The target is a TonB C-terminal domain-containing protein from the Chryseobacterium group.

Target sequence: MKGKTMTIKKITLLTLILSFSFCFSQIEEIKKIDSNYDVKTAQIPVKNKTSKKYWKVATEINKQRISEYDKILKDAYENDSKGLPHFKSQEEDKVIDYKNGGIGAFRKDISNNIDLFEHPFLPSLVGMTLKSELKFVIDENGKIKNVEAIGENDAFNTLSKIALYKTEGNWIPAQKEGKNIKSSFRFPIVTQIE

Starting binder sequence: SFFDIDMSPDNQVDNSPEAKALKKQLLNALDDLEDDLDKMKDSPDVRLLQRKVKKTKKAAKKAVSMAVLEQVEEAVDFLWRMVVAVEAQ

The two are predicted to dock like this:
């Protein structure tokens, strides 16, 4: 019966690899989108990037990129909702943490992952403050789940969610009694267009 | 702010042909931005962009370092992006 035992161990290993690959699959899907649209941007026939002609084309490319982001974000949220009943907080012996500097490192990474220069999202400039409150779960494996963004600007909400998924792999799960547990987190992103 | 130019590193004078060419390109772009905004229907958004173009143009005229010119370049790119967005509305 060693073949049956080997098959079970191989299935368990493949399941772990697929789970890890699914975590990188969100990042990998984002990387694929970014690679495709970076190629399209590099192929813009207008050489002068400090020009209106360039930005007319670049803005259309960036609108399409955001539409592709929205597709993967919708699919991820729907899939996460199937696997996660109403989440209730538990008592935590250790709270959720972020590698290499905690909340400060996370804040820096989020800020660096949002690229306002590349993406169109403004319906009006006067008095605009861009706000998006991220709500998400870090599961027992350190994976980002159930991502929501609450704010008035849809494109900024999309970019904020993408910026969060780019932090995948840097989360340390909360713990209770020596075991990793799910924990929710809320993080406001605010920037102002003056 | 995306439009604020930090002039503090402008003590690193750069007289290279590359810096001179970039400055000329950016001043031409800022003139084009100003001209386009002058043709657009008056609105609070257009007036905000006109102020930001004027401020950026002042910084570009004074700029003598690559560090400041690169900030001006980023501002010009963002200004064109904003003009395109306002026109599309």
């Amino acid at each position: 019966m060693k073949g049956k035992t080997m098959t079970i161990k191989k299935i368990t290993l493949l399941t772990l690899i697929l789970s890890f690959s699914f975590c990188f699959s969100q990042i990998e899907e984002i990387k694929k989108i970014d690679s495709n649209y970076d190629v399209k941007t590099a192929q813009i026939p207008v050489k002068n990037k400090t020009s209106k002609k360039y930005w007319k084309v670049a803005t259309e490319i960036n609108k399409q990129r955001i539409s592709e982001y929205d597709k993967i974000l919708k699919d991820a949220y729907e899939n996460d909702s199937k696997g996660l009943p109403h989440f209730k907080s538990q008592e935590e012996d250790k709270v959720i943490d972020y590698k290499n500097g905690g909340i400060g490192a996370f804040r820096k990474d989020i800020s660096n992952n949002i690229d306002l220069f590349e993406h169109p999202f403004l319906p009006s400039l006067v008095g605009m403050t861009l706000k998006s409150e991220l709500k998400f779960v870090i599961d027992e494996n350190g994976k980002i789940k159930n991502v929501e963004a609450i704010g008035e600007n849809d494109a900024f909400n999309t970019l904020s969610k993408i910026a969060l998924y780019k932090t995948e792999g840097n989360w340390i799960p909360a713990q209770k009694e020596g075991k990793n547990i799910k924990s929710s987190f809320r993080f406001p992103i605010v920037t102002q267009i003056e | 702010s995306f439009f604020d130019i930090d002039m503090s590193p402008d003590n690193q004078v750069d007289n290279s042909p590359e810096a001179k060419a970039l400055k000329k390109q950016l001043l031409n772009a800022l003139d084009d931005l100003e001209d386009d905004l002058d043709k657009m229907k008056d609105s609070p958004d257009v007036r905000l962009l006109q102020r930001k173009v004027k401020k950026t143009k002042k910084a570009a005229k004074k700029a003598v370092s690559m560090a400041v010119l690169e900030q001006v370049e980023e501002a010009v790119d963002f200004l064109w992006r904003m003009v395109v967005a306002v026109e599309a509305q």

Every structure and outcome here is a computed prediction, not an experimental measurement.

## Mutant 1: V84I

We begin in the binder's third helix with V84I, and predicted affinity rises. Valine rests against the target's W55, K56 and T59, and isoleucine keeps these partners, probably filling the space better with its extra carbon. Nearby, binder D77 gains a hydrogen bond to target W55. We carry I84 forward.

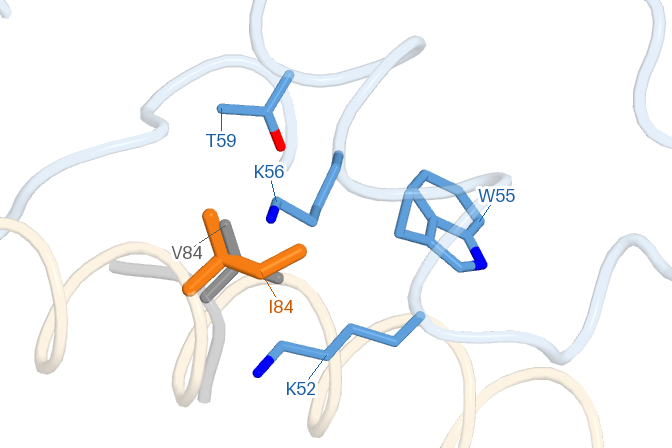
V84I beside target K52, W55, K56 and T59, with the old side chain gray, the new one orange and target residues blue. In every panel, a dashed line is a polar contact in that particular model; the text goes by what most predictions agree on, which may be fewer bonds.

## Mutant 2: F2V

F2V, in the binder's opening loop, is predicted to be tolerated. Phenylalanine lies against target F117, while the smaller valine finds no lasting partner. That aromatic pairing seems dispensable, but with nothing gained, we keep F2.

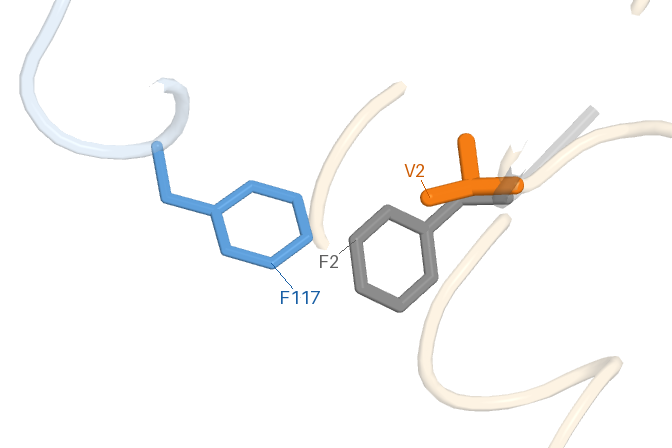
F2V with target F117.

## Mutant 3: D77Y

With D77Y in the third helix, predicted affinity holds steady. Tyrosine gives up the hydrogen bond to target W55 and lies across K49, T50 and W55. Broader packing may offset the lost bond, and D77 stays for now.

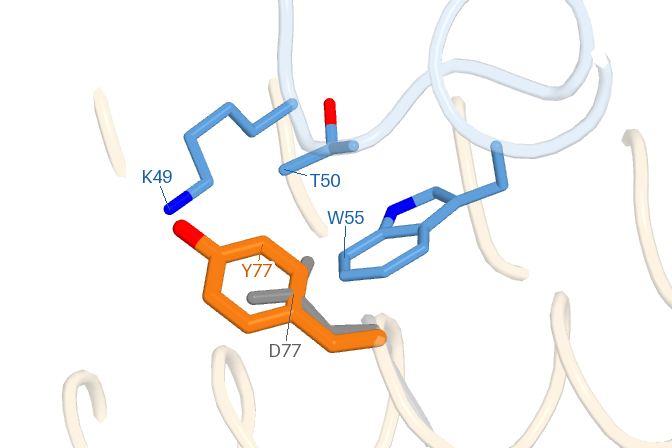
D77Y with target K49, T50 and W55.

## Mutant 4: M82L and I84L

Pairing M82L and I84L in the third helix gives a comparable predicted binder, and neither is kept. Position 82 loses target L122 but retains L125. Position 84 trades target T59 for K52 and still meets W55 and K56, suggesting that another aliphatic side chain of isoleucine's size can serve.

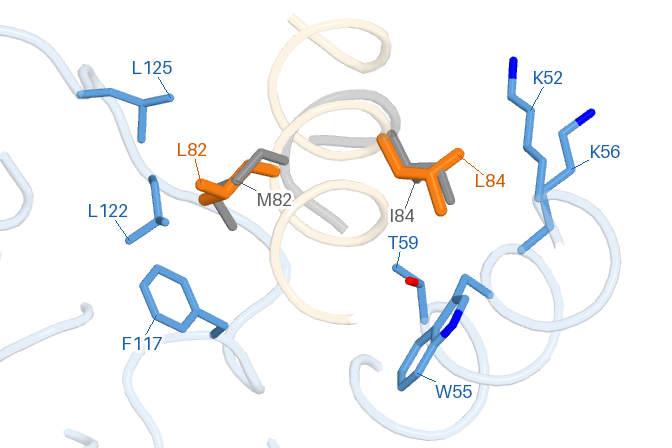
M82L and I84L with target K52, W55, K56, T59, F117, L122 and L125.

## Mutant 5: F3Y and L48M

Next come F3Y in the opening loop and L48M in the second helix, and predicted binding hardly moves. Tyrosine reaches target F117, where F3 had no stable contact, and methionine adds target E194 to leucine's partners, L125 and V126. Touching more of the target need not help, and we leave both behind.

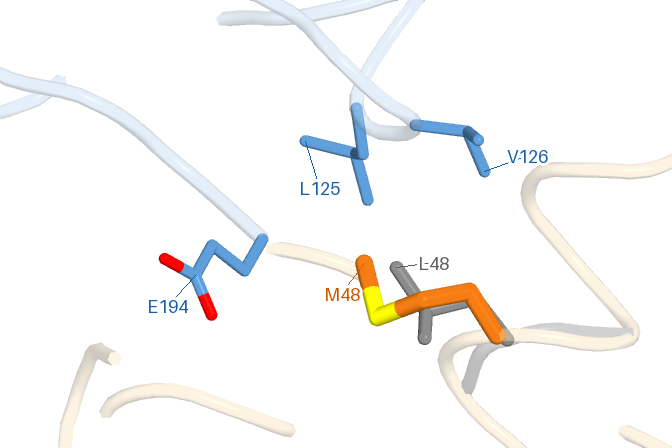
L48M with target L125, V126 and E194.

## Mutant 6: L48Y

At the same second-helix position, L48Y is predicted to be neutral. The ring keeps target L125 but lets go of V126, while binder S1 and R81 pick up hydrogen bonds to the target's backbone. These shifts may cancel out, and leucine remains.

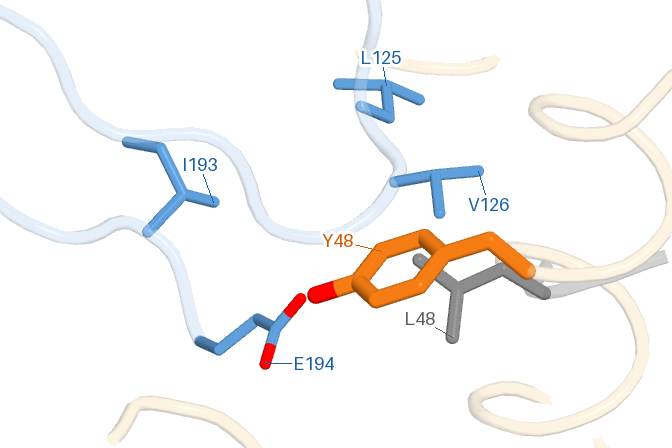
L48Y with target L125, V126, I193 and E194.

## Mutant 7: F2P

Back in the opening loop, F2P brings neither a predicted gain nor a loss. Like valine, proline loses the contact with target F117, which again suggests that this ring contributes little. The best design so far still carries only I84 as its change.

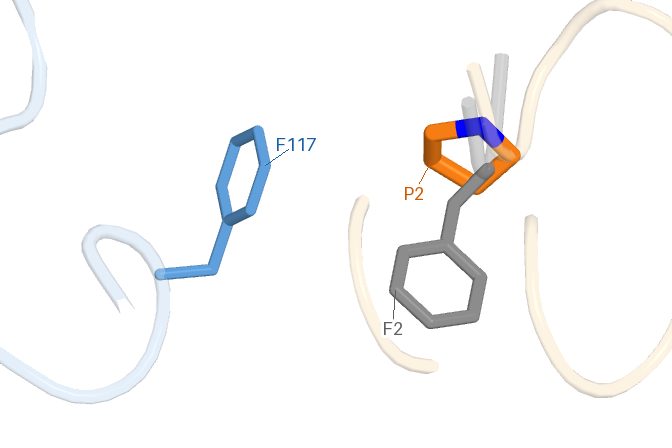
F2P with target F117.

## Mutant 8: L48E and R81Q

L48E in the second helix and R81Q in the third are together predicted to be tolerated. Glutamate leaves the target's hydrophobic L125 and V126. Glutamine keeps target W55 and adds T59, but loses arginine's packing and backbone hydrogen bond with F117. New contacts from binder F3 and F78 to target I193 may compensate. Neither mutation is adopted.

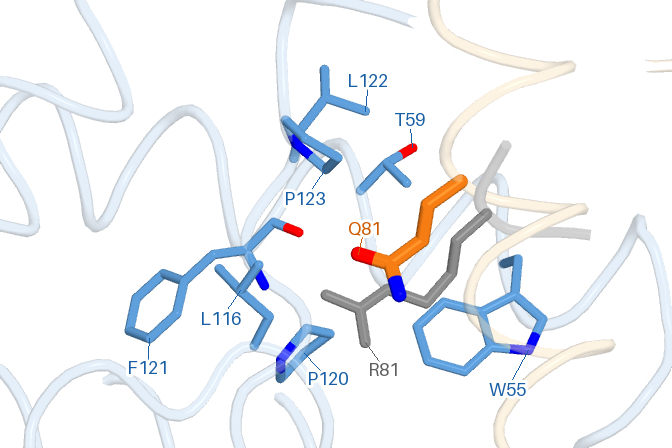
R81Q with target W55, T59, L116 and P120 through P123.

## Mutant 9: A85V

A85V, late in the third helix, leaves predicted affinity about where it was. Alanine only grazes target P120 and L122, and valine does no more. The added bulk apparently finds nothing to grip, so alanine stays.

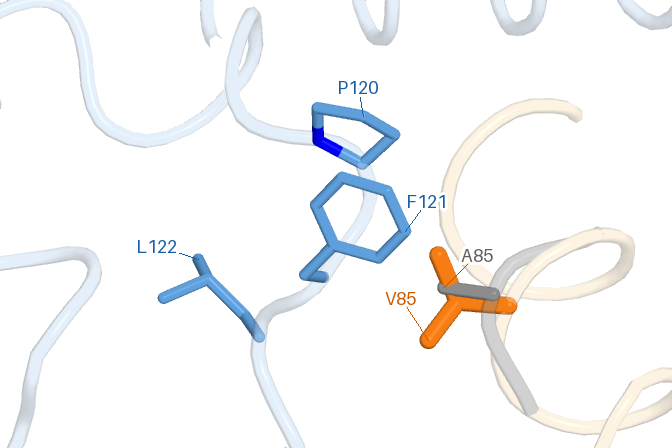
A85V with target P120, F121 and L122.

## Mutant 10: I84Y and Q89M

Now we combine I84Y in the third helix with Q89M at the binder's tail, and the predicted loss is large. Tyrosine still meets target W55, K56 and T59, but binder D77 loses its hydrogen bond to W55. Methionine forfeits glutamine's hydrogen bond to the target's L122 backbone and its packing against P123. The ring may be too bulky, or the tail contacts may matter; this pair cannot tell us which. Both are dropped.

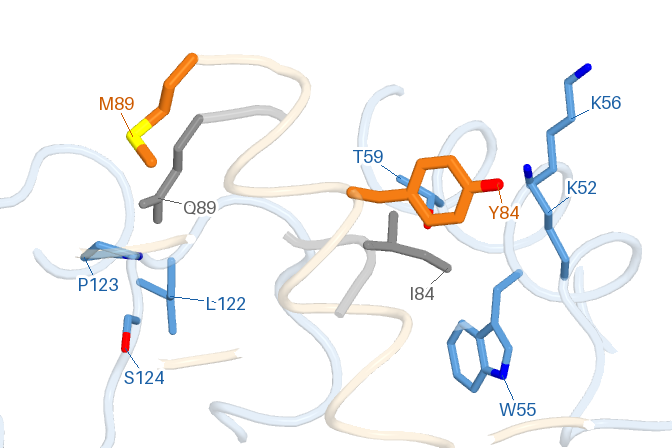
I84Y and Q89M with target K52, W55, K56, T59 and L122 through S124.

## Mutant 11: A85G

A85G in the third helix makes little difference to predicted binding. Glycine brushes target F121 instead of P120 and L122. With both valine and glycine tolerated, this position looks peripheral at this stage, and we retain alanine.

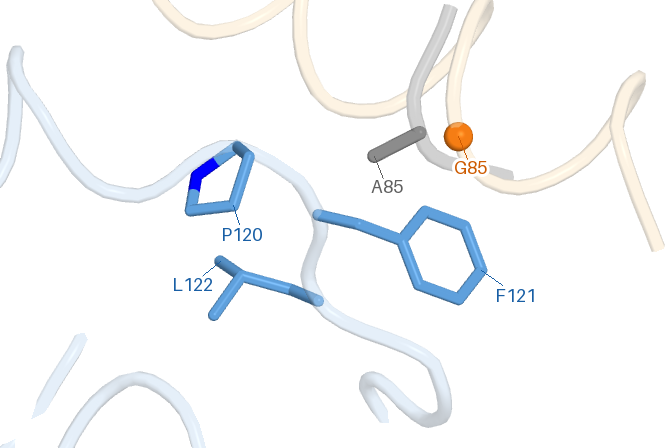
A85G with target P120, F121 and L122.

## Mutant 12: L26V and P44A

With L26V in the first helix and P44A in the second, predicted affinity is essentially unchanged. The shorter valine no longer reaches target T50, while alanine settles against target V126, which proline only skimmed. One change may balance the other, and neither goes forward.

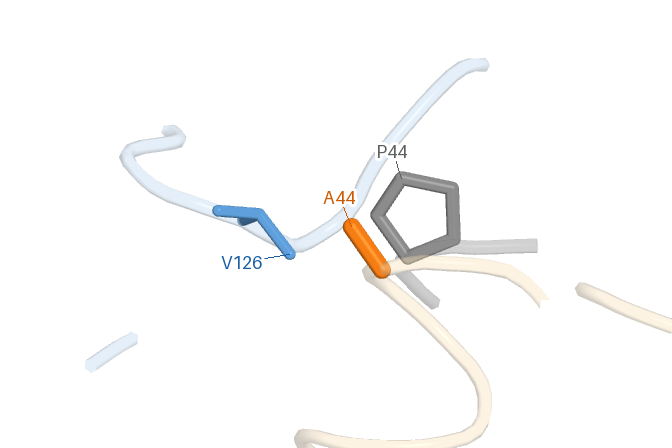
P44A with target V126.

## Mutant 13: V76D and D77A

The third-helix neighbours V76D and D77A yield a similar predicted binder. Aspartate at 76 sits more firmly against target T50 than valine did. Alanine at 77 still touches target W55 without the hydrogen bond, so, as with tyrosine, that bond appears replaceable. We keep neither.

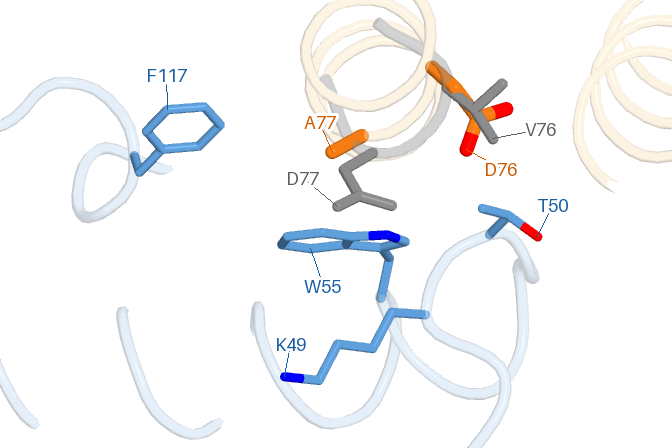
V76D and D77A with target K49, T50, W55 and F117.

## Mutant 14: D45Q and D77M

D45Q in the second helix and D77M in the third are together predicted to improve binding. Glutamine at 45 gives up hydrogen bonds to target S124 and the backbone of L125 and V126, keeping only a glancing contact with S124. Methionine at 77 loses the hydrogen bond to target W55 but lies along both K49 and W55. Binder V76 and W80 also regain target T50, and binder M82 reaches F117.

A flexible nonpolar chain may suit the lysine stem and tryptophan ring better than rigid tyrosine or short alanine. Removing aspartates may also lower the cost of shedding water at the interface. Neither mutation appears alone, so neither gets sole credit. This becomes the best design so far.

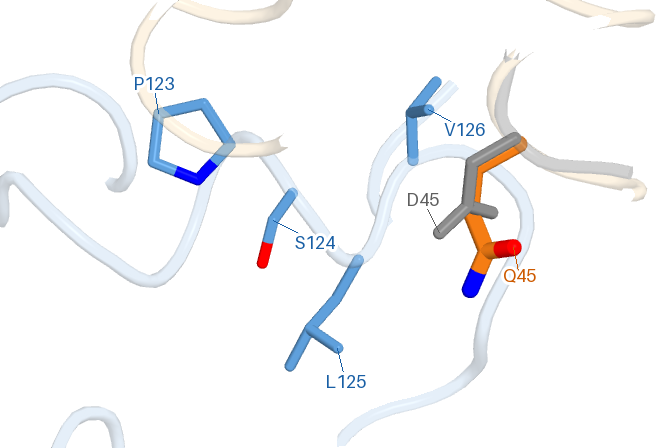
D45Q with target P123, S124, L125 and V126.

## Mutant 15: I84Q

Returning to the third helix with I84Q, we see predicted affinity fall sharply. Isoleucine now nestles against target K52, W55 and K56, whereas glutamine touches only T59. A polar amide is probably a poor match for a surface made of a tryptophan ring and the carbon stems of lysines. I84 stays.

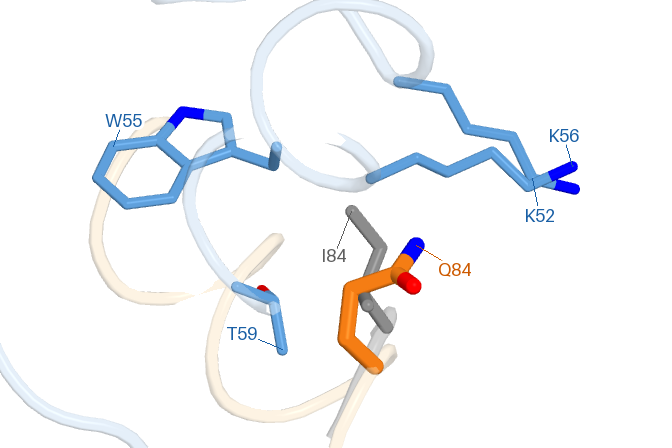
I84Q with target K52, W55, K56 and T59.

## Mutant 16: D36S

In the first helix, D36S is predicted to be tolerated. Aspartate's salt bridge with target K52 becomes a hydrogen bond from serine. A neutral polar partner seems sufficient here, though it offers no advantage, and D36 is retained.

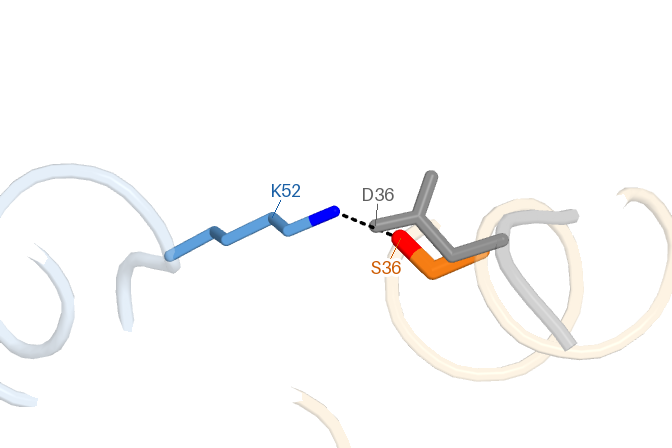
D36S with target K52.

## The overall best design

The best design combines V84I, D45Q and D77M. It is a far better predicted binder than the start, and its interface is modelled with confidence.

Final binder sequence: SFFDIDMSPDNQVDNSPEAKALKKQLLNALDDLEDDLDKMKDSPQVRLLQRKVKKTKKAAKKAVSMAVLEQVEEAVMFLWRMVIAVEAQ

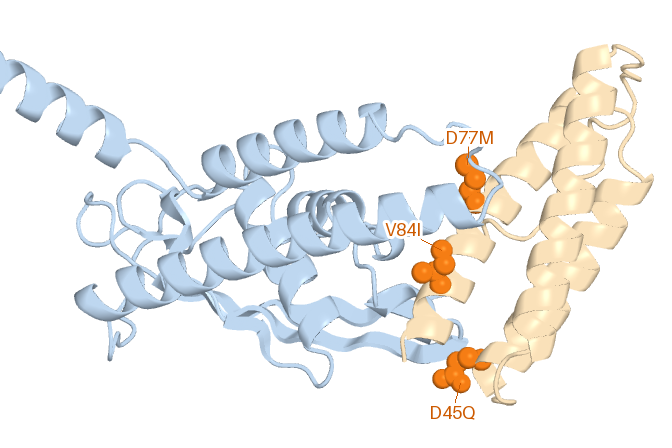
The whole final complex, with the target pale blue, the binder pale orange and side chains that differ from the start as orange spheres.

So what does this target want? The predictions favor a binder whose third helix lays M77, W80, R81 and I84 around target W55. The clearest preference is at binder position 84, for a medium-sized aliphatic side chain: isoleucine beats valine, and leucine is tolerated alongside M82L. Methionine at 77 is favored together with glutamine at 45, even at the expense of hydrogen bonds.

Around this core, binder F78 and M82 cover target F117, binder Q25 hydrogen-bonds to target N48 and T50, and binder D36 and E87 pair with target K52, although serine also serves at 36. Binder Q25, F78, W80 and E87 are never varied, so their importance is inferred from contacts alone. Binder positions 2, 48 and 85 accept quite different side chains with little predicted effect.

The predictions argue against polar glutamine at 84, and against bulky tyrosine there combined with methionine at 89. Above all, they favor snug, nonpolar packing against the target helix that carries K52, W55 and K56.